# Side-chain substitutions in a minibinder against a Hypoxylon Cyanovirin-N domain-containing protein

The target was a Cyanovirin-N domain-containing protein from an unclassified Hypoxylon.

Target sequence: MRLSLCLYTLGCLSGAFAAPGTPATGGGHIATFKESCKRWQVKQDGGNAWLLAYCADGSGGTWSSVLNLNHCIGNDAGRIVARPQGNFANTCRDLHLDAYARMSATCTPGDVSSSLVLNDFIHNDRGALSCFGFRGCGRHSAGCNDKPPGK

Starting binder: MSDLEFLSEAIKNGMSMEGVLFLIQEFPVIVEEGNEEEAKEYLEVLREAAKKSPTIRKELVELVKMFIEEGFEDFKPSPKVLKLLEEVKKEFGQ

In silico complex, binder last:
């Protein structure tokens, strides 16, 4: 009887082991920025604005990542909007990123204040911040004084 | 190439602002992954670079304040590394 109980226990856990049809399967490592990253900050300098965060890599580790938001955000008549290669930072100031991943800015023309929820278009691509196919700096990124190969 | 060798090479060859931000932000990951001695040496290289670069200095001070004042619960430095962080704060901060 005790051996049967062990087999039933293993059988019951097979359902959890078979994690069936979760949308975030290995081929679709789709993790929202807000759910899988922490300690996000925005920094602005010289016409650029960088998003910084520590993001889960999908394999039990964490990457530091840096993404230039000029690839992700534009300025539409003073309002920040999600836009590939939008280059917003040259015409915006007073960037603030809150605990809910909402970024605010004041932009020309008109010194308009507006905000944007980064989670709607910023993604975690296996440890690296990304938007619209632009992948930021991460542990193995070639674009940012990358760590040398593991050899 | 160790993280320390990589950092030293990057500093020697010059760095963009994006590169500075990445290398500074990498330190907490090294605290989590590396041993105590690797973390201390990495921080010492950053400390020396900060003496010569206002950009690195500013970012290093901010990183140190995050460790000391806000607590990086997910990146827990050893007491010796934390002591060194306090020294860096004193040297370049308030």
């Amino acid at each position: 009887m005790r051996l049967s109980l062990c087999l039933y226990t293993l059988g019951c856990l097979s359902g959890a082991f078979a994690a069936p049809g979760t949308p975030a399967t290995g081929g679709g490592h789709i993790a929202t920025f807000k759910e899988s990253c922490k300690r996000w900050q925005v920094k602005q300098d010289g016409g650029n604005a960088w998003l910084l965060a520590y993001c889960a890599d999908g394999s039990g580790g964490t990457w530091s990542s840096v993404l230039n938001l000029n690839h992700c955000i534009g300025n539409d008549a003073g309002r920040i909007v999600a836009r590939p290669q939008g280059n917003f930072a040259n015409t915006c100031r007073d960037l603030h990123l809150d605990a809910y991943a909402r970024m605010s800015a004041t932009c020309t023309p008109g010194d308009v204040s507006s905000s944007l929820v980064l989670n709607d278009f910023i993604h975690n691509d296996r440890g690296a911040l990304s938007c619209f196919g632009f992948r930021g700096c991460g542990r193995h990124s070639a674009g940012c004084n990358d760590k040398p190969p593991g050899k | 190439m160790s993280d320390l060798e990589f950092l030293s090479e990057a500093i020697k060859n010059g760095m963009s602002m994006e590169g500075v931000l990445f290398l500074i932000q990498e330190f907490p990951v090294i605290v989590e992954e590396g041993n105590e001695e690797e973390a201390k040496e990495y921080l010492e290289v950053l400390r020396e670079a900060a003496k010569k670069s206002p950009t690195i200095r500013k970012e290093l001070v901010e990183l140190v304040k995050m460790f000391i004042e806000e607590g990086f619960e997910d990146f827990k430095p050893s007491p010796k590394v934390l002591k060194l962080l306090e020294e860096v704060k004193k040297e370049f901060g308030q």

All structures and binding outcomes here were computed, not measured.

## Round 1: Met17Trp

Binder Met17, in helix 2, only grazed target Asp45 and Trp50. Computed for Met17Trp: much weaker binding than the starting design. The variant could not be placed reliably on the target. A rigid indole may not fit where flexible methionine did.

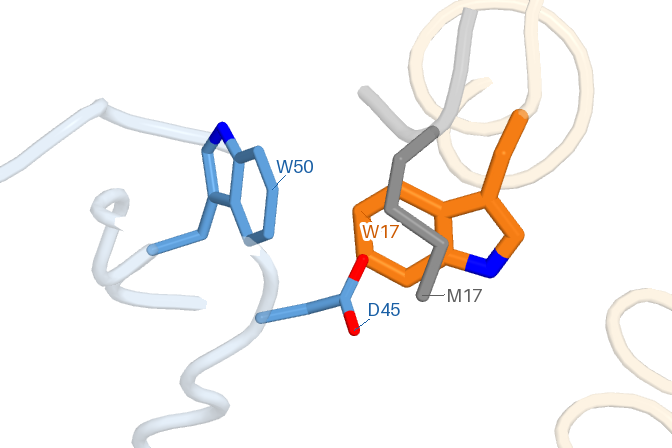
Met17Trp overlaid on the earlier pose near target Asp45 and Trp50, with the old side chain gray, the new one orange and target residues blue. Here and below, any dashes link polar atoms that lie close in one sampled model; some don't hold up in repeat predictions, and the text doesn't count them.

## Round 2: Glu26Leu + Pro28Asp + Glu70His

In helix 2, Glu26 hydrogen-bonded to target Ser64 and paired with Arg139, while Pro28 rested on target Tyr54. Glu70, in helix 4, formed a salt bridge with target Arg39.

With these substitutions, the predicted association deteriorated sharply. No dependable pose emerged. Removing two arginine partners and putting a charge beside an aromatic ring could each have contributed.

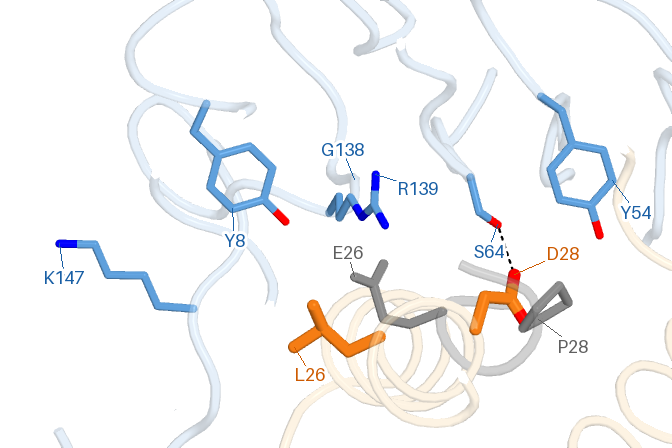
Glu26Leu and Pro28Asp with target Tyr54, Ser64 and Arg139.

## Round 3: Glu18Thr + Gly71Glu + Phe72Val

Glu18, in helix 2, lay against target Trp50, Cys137 and Cys144. In the loop after helix 4, the Gly71 backbone hydrogen-bonded to target Arg39, and Phe72 leaned on the same arginine.

This variant, scored against the target, showed a loss in predicted affinity. Thr18 kept only the tryptophan contact, Glu71 made no lasting contact, and Val72 hardly reached the arginine. The binder shifted, bringing its Met66 onto target Arg39 and drawing its Phe6 off target Lys147 and Pro148. The shorter side chains at 18 and 72 may have lacked reach.

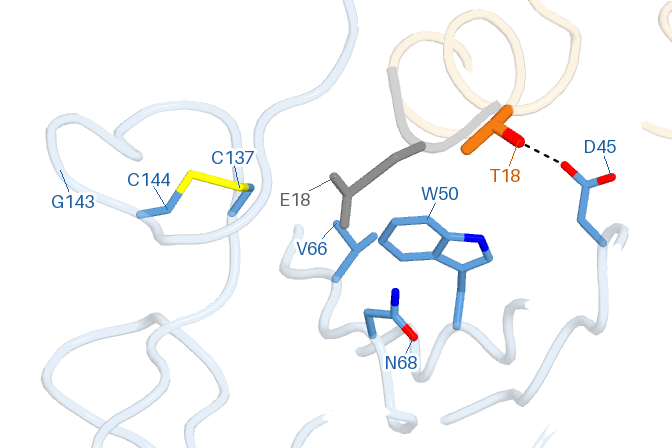
Glu18Thr with target Trp50, Cys137 and Cys144.

## Round 4: Glu18Ala + Gln25Glu + Glu59Lys

Glu18 touched the target's Trp50 and two cysteines. Gln25, midway along helix 2, sat against target Leu52, Tyr54 and Ser64, with hydrogen bonds to the backbone of Ala53 and Ser65 and from its own backbone to Tyr54. Glu59, in helix 4, paired with target Lys43.

The combination gave a large predicted affinity loss, and no trustworthy pose. Each substitution offered a possible cause: alanine removed packing surface, glutamate could not donate hydrogen bonds as an amide does, and lysine faced another positive charge.

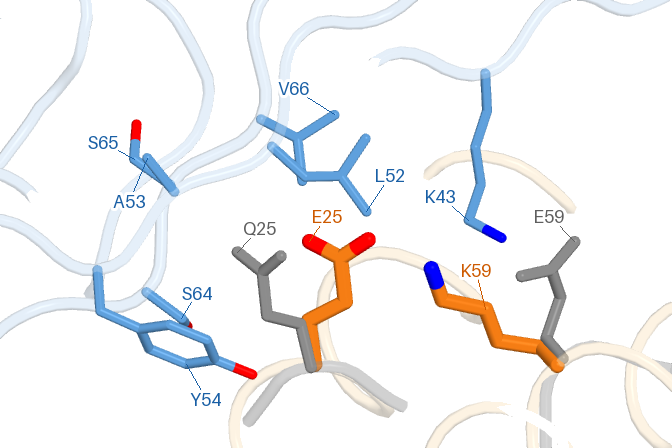
Gln25Glu and Glu59Lys overlaid on the earlier pose, with target Lys43, Ala53, Tyr54 and Ser65.

## Round 5: Met15Phe

Met15, in the loop before helix 2, had no persistent contact with the target. Binding-wise, Met15Phe was predicted to be impaired. The phenylalanine found no partner either, and binder Gly71 lost its hydrogen bond to target Arg39. The local contacts did not explain the decline.

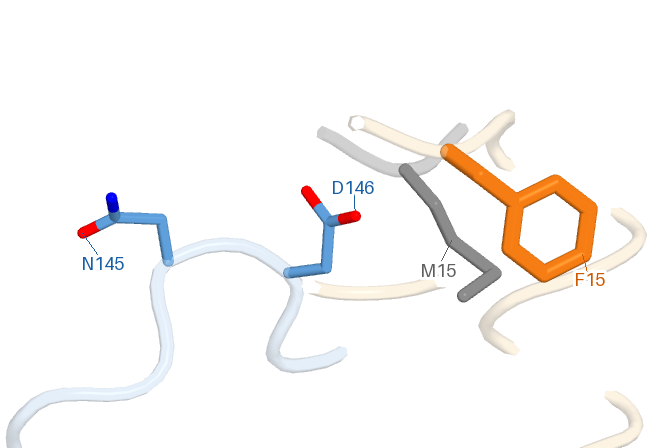
Met15Phe near target Asn145 and Asp146.

## Round 6: Phe6His + Met15Leu + Asp74Gly

Phe6, in helix 1, lay on target Asp146, Lys147 and Pro148. Met15 had no regular partner, and loop residue Asp74 formed a salt bridge with target Lys38.

Modeling suggested that, with these substitutions, the binder lost affinity. His6 touched target Ala142 instead, Leu15 stayed unengaged, and Gly74 only brushed the lysine. The missing salt bridge was one plausible cost, though it was not tested alone.

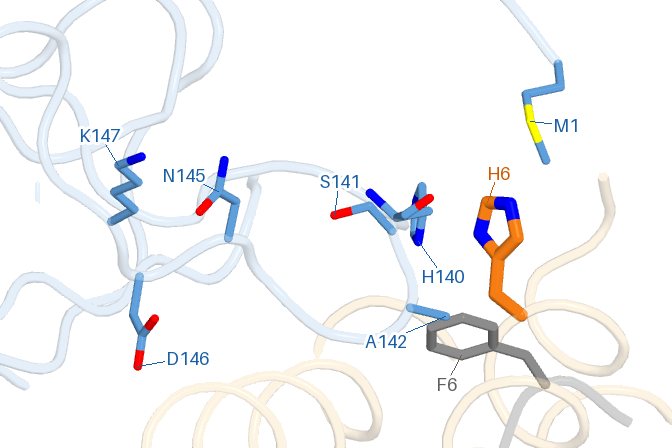
Phe6His with target Ala142, Asp146 and Lys147.

## Round 7: Phe6Asn

Here only Phe6, the ring resting on target Asp146 through Pro148, was replaced. Computed for Phe6Asn: weaker binding. Asn6 made no lasting contact, although binder Phe72 picked up target Tyr54. In this design, the ring's packing apparently helped, and nothing made up for its removal.

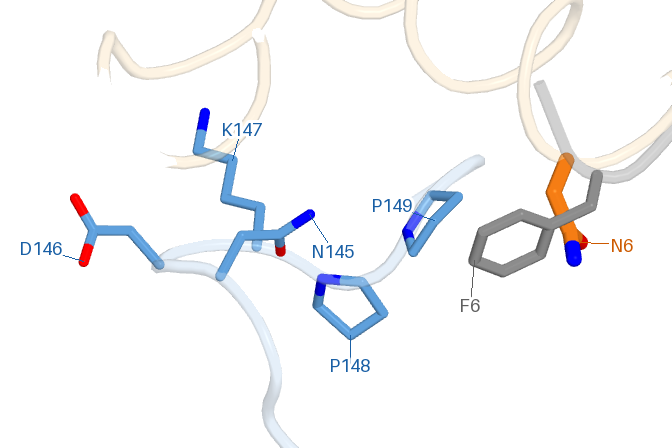
Phe6Asn near target Asp146, Lys147 and Pro148.

## Round 8: Gln25Glu + Pro28Asp + Phe75Tyr

Gln25 hydrogen-bonded to the target's strand backbone, Pro28 touched target Tyr54, and loop residue Phe75 lay against target Lys38 and Tyr54.

With this set, the modeled association deteriorated. The binder adopted a different pose, in which Glu25 merely skimmed target Gln41, Asp28 hydrogen-bonded to target Tyr54, and Tyr75 met target His140. As in round 4, losing the amide at 25 was a suspect, since backbone carbonyls need a donor.

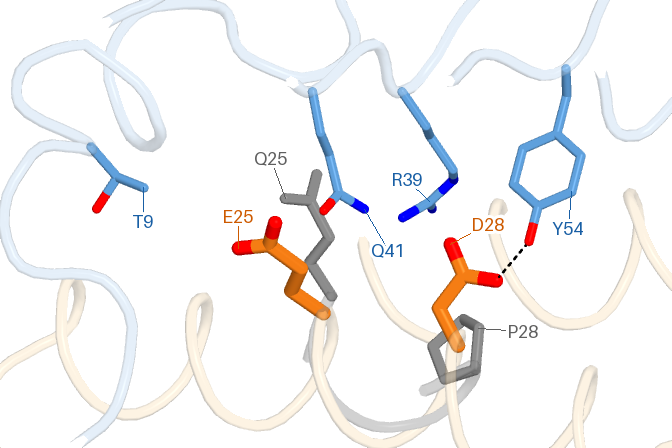
Gln25Glu and Pro28Asp with target Gln41 and Tyr54, the old binder overlaid on the new pose.

## Round 9: Met17Phe + Leu23Val + Glu59Ile

Met17 lightly touched target Asp45 and Trp50, its helix 2 neighbor Leu23 had no steady partner on the target, and Glu59 paired with target Lys43.

Scored against the target, the variant showed a large loss in predicted affinity. Its placement was too uncertain to interpret. Another aromatic at 17 echoed round 1, but the deleted acid at 59, or valine's poorer fit in a helix, could also have mattered.

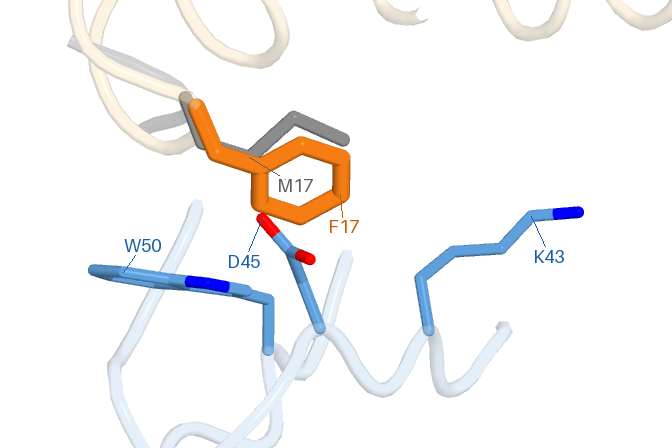
Met17Phe with target Lys43, Asp45 and Trp50.

## Round 10: Phe22Met + Glu33Asp + Gly71Ala

In helix 2, Phe22 covered target Cys137, Gly138 and Cys144, and Glu33 paired with target Arg139. The Gly71 backbone bonded to target Arg39.

The result was approximate parity in predicted affinity, so the starting design remained the running best. Met22 kept target Cys137 and Gly138 and traded Cys144 for Ser64, Ser65 and Val66. Asp33 preserved the salt bridge, while Ala71 lost contact. Keeping hydrophobic bulk at 22 and charge at 33 probably limited the disturbance.

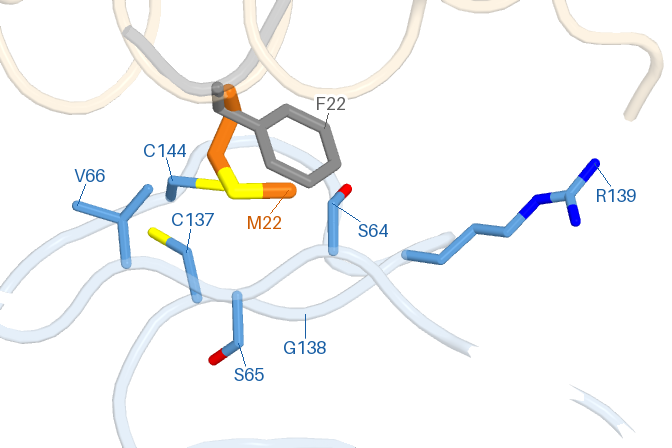
Phe22Met with target Ser64, Val66, Cys137 and Gly138.

## Round 11: Phe6Tyr + Glu59Val + Glu70Ser

Phe6 rested on target Asp146 through Pro148, while Glu59 and Glu70 paired with target Lys43 and Arg39, respectively.

Binding-wise, the variant was predicted to be impaired. Tyr6 retained the packing and added a hydrogen bond to the target's Lys147 backbone, but Val59 and Ser70 scarcely reached the basic residues. The pose slid: binder Glu18 moved toward target Val66 and Asn68, and binder Pro28 and Glu33 lost their partners. The broken salt bridges likely outweighed the new bond.

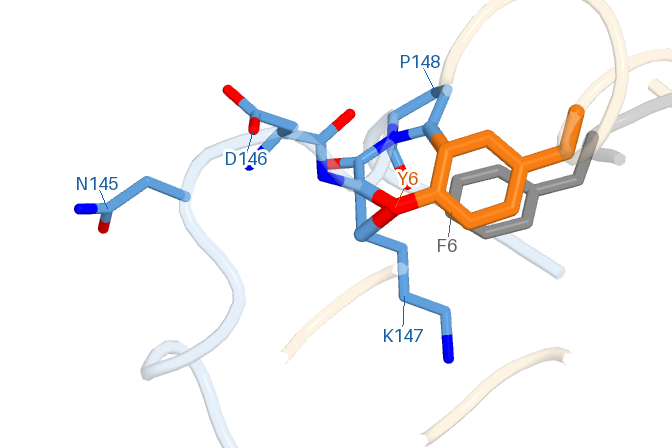
Phe6Tyr with target Asp146, Lys147 and Pro148.

## Round 12: Phe6Glu + Met15Leu + Glu18Gln

Phe6 lay on the target's C-terminal stretch, Met15 was unengaged, and Glu18 touched target Trp50, Cys137 and Cys144.

Modeling suggested that the binder gained affinity, and this variant became the running best. Glu6 had no stable contact, so the ring was dispensable in this combination. Leu15 reached target Asn145, and Gln18 kept target Trp50 and Cys137. A neutral amide may suit this largely nonpolar patch better than a carboxylate, but no substitution could be credited individually.

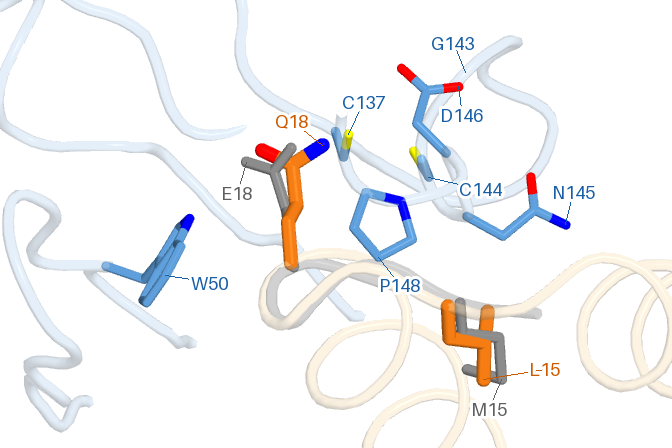
Glu18Gln and Met15Leu with target Trp50, Cys137 and Asn145.

## Round 13: Ser16Thr + Gln25Glu + Glu33Phe

In the new running best, loop residue Ser16 hydrogen-bonded to the backbone of target Asp146 and touched Pro148. Gln25 lay against target Leu52 and hydrogen-bonded to Tyr54, and Glu33 paired with target Arg139.

Computed for this set: far weaker binding, with no reliable pose. Glutamate at 25 again accompanied a decline, perhaps because its charge was hard to bury, although the other substitutions could have contributed.

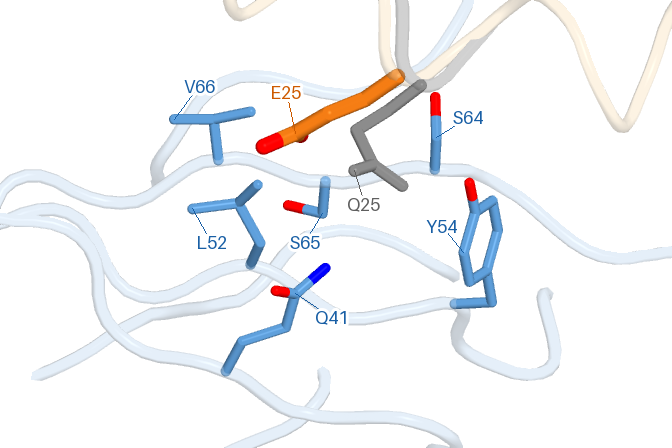
Gln25Glu overlaid on the earlier pose, with target Leu52, Tyr54 and Ser64.

## Round 14: Glu6Gln + Leu21Phe + Glu70Gln

Glu6 had no regular partner. Leu21, in helix 2, nestled against target Lys43, Trp50 and Leu52, and Glu70 paired with target Arg39.

With these substitutions, the predicted association roughly held, and they were not kept. Phe21 touched the same target residues, suggesting room for a larger hydrophobe. Gln6 brushed target Asn145, Gln70 only grazed target Arg39, and binder Glu59 stopped packing against target Lys43. The salt bridge at 70 appeared expendable here.

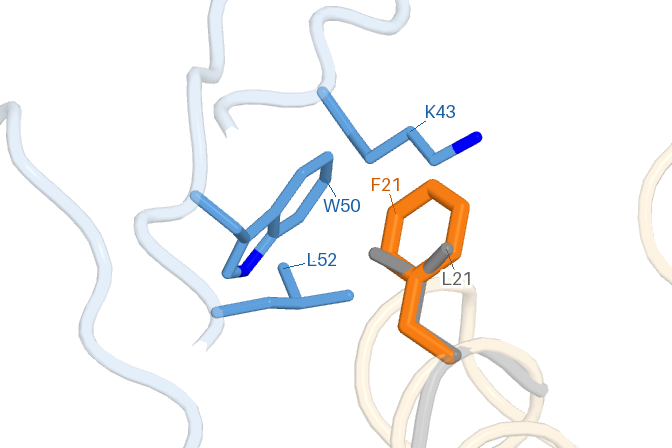
Leu21Phe with target Lys43, Trp50 and Leu52, the old binder overlaid on the new pose.

## Round 15: Glu32Leu

Glu32, late in helix 2, made marginal contact with target Thr62. Scored against the target, Glu32Leu showed essentially no change in predicted affinity and was not retained. Leucine settled against the threonine, while binder Glu70 lost its salt bridge to target Arg39. The changes may have offset each other, or both been minor.

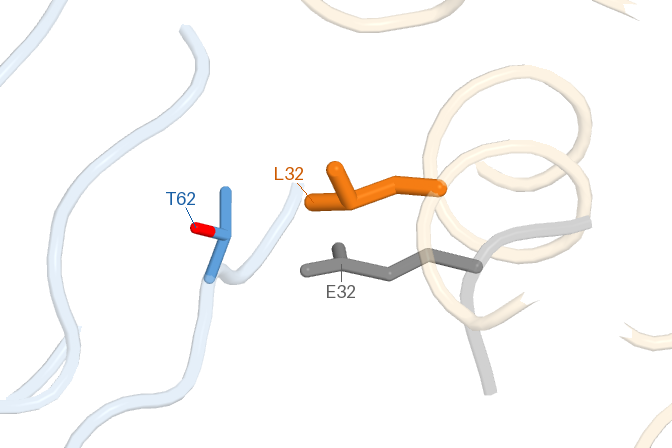
Glu32Leu with target Thr62.

## Round 16: Ser16Thr + Gln25Asn + Leu82Met

Ser16 contacted target Asp146 and Pro148, and Gln25 engaged target Leu52 and Tyr54. Leu82, in helix 5, made no steady contact with the target.

The variant gave a predicted affinity gain and became the running best. Asn25 kept the hydrogen bonds to target Tyr54, while neither Thr16 nor Met82 engaged the target. Binder Gln18 gained target Val66 and a hydrogen bond to Asp146, and binder Phe22 exchanged target Arg139 for Cys137. Binder Glu26 and Glu70 lost their bonds to target Ser64 and Arg39. The shorter amide may have let helix 2 reseat, though its effect was not isolated.

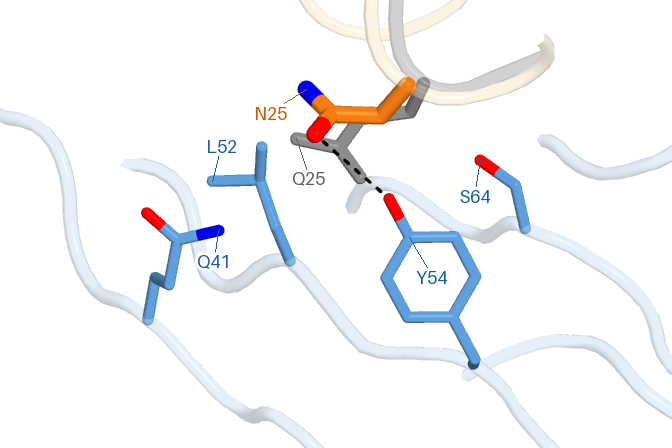
Gln25Asn with target Leu52, Tyr54 and Ser64.

## Round 17: Pro28Gly

Pro28 rested on target Tyr54 from within helix 2. Binding-wise, Pro28Gly was predicted to be improved, and it was carried forward as the running best.

Gly28 hardly touched the tyrosine, and the notable changes lay elsewhere. Binder Asn25 gave up its hydrogen bonds to target Tyr54, packed against Leu52, and bonded to Ser64 and the Ala53 backbone. Binder Glu33 lost its salt bridge to target Arg139. Proline distorts helices and lacks a backbone NH, so removing it plausibly let this helix fit the target's strands more closely.

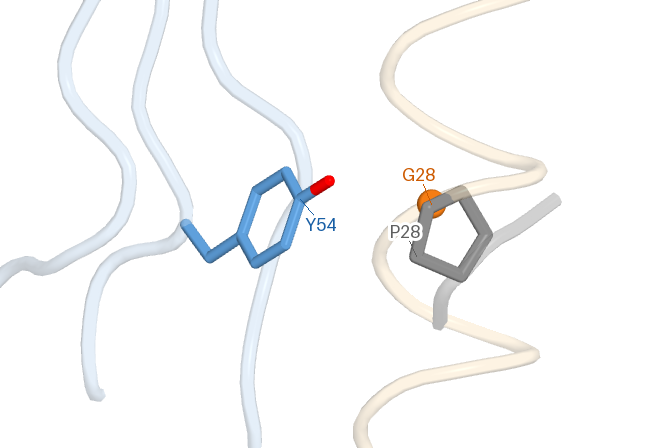
Pro28Gly with target Tyr54.

## Round 18: Glu41Gln

Binder Glu41, in helix 3, had no persistent target contact. Modeling suggested that, upon Glu41Gln, the binder retained about the same affinity, and the running best stood. Gln41 was equally unengaged, as might be expected for a conservative change away from the interface.

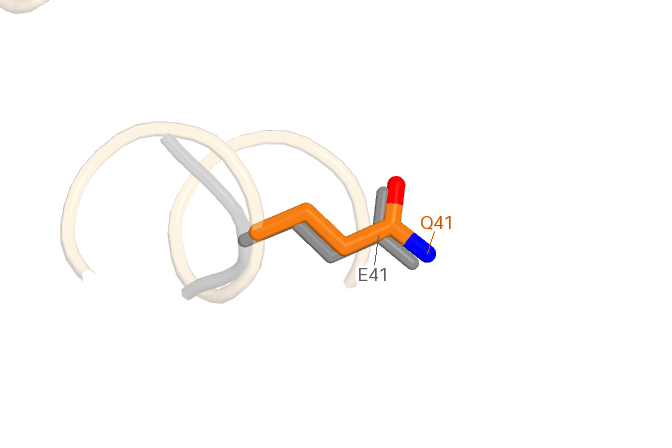
Glu41Gln, with no target residue close enough to be drawn.

## The final design and what the target favors

The best design came from round 17 and carried Phe6Glu + Met15Leu + Ser16Thr + Glu18Gln + Gln25Asn + Pro28Gly + Leu82Met. It was predicted to bind far better than the starting design, with a confidently modeled interface.

Final binder: MSDLEELSEAIKNGLTMQGVLFLINEFGVIVEEGNEEEAKEYLEVLREAAKKSPTIRKELVELVKMFIEEGFEDFKPSPKVMKLLEEVKKEFGQ

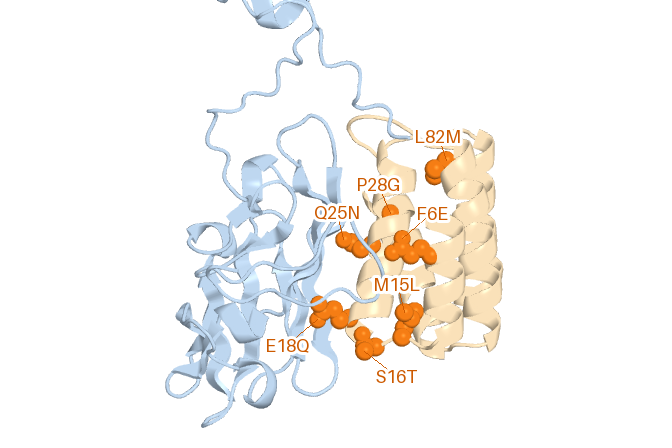
The final complex, with the target pale blue, the binder pale orange and side chains that differ from the start shown as orange spheres.

The predictions favored binder helix 2 lying along the target's strands, with neutral amides at 18 and 25. In the final model, Gln18 hydrogen-bonded to target Trp50 and Asp146, and Asn25 to target Ser64 and the backbone of Ala53 and Ser65. Hydrophobic side chains filled in around them: leucine at 21 against target Trp50 and Leu52, phenylalanine at 22 against Val66, Cys137 and Cys144, and valine at 29 against Tyr54. Phenylalanine at 21 and methionine at 22 seemed tolerable, and glycine was preferred to proline at 28.

Around that center, the models favored acids facing the target's basic residues: binder Glu59 and Glu62 at Lys43, and Glu32 at Lys38 and Arg39. Binder Met66, Phe67, Glu70 and the Gly71 backbone also met target Arg39, although the charges at 32 and 70 looked replaceable in earlier designs.

The predictions argued against tryptophan at 17 and phenylalanine at 15, each tested alone. Phenylalanine at 17, glutamate at 25, aspartate at 28, small side chains at 18 and loss of the acid at 59 also always accompanied weaker predicted binding, but only in combinations, so those warnings are less certain.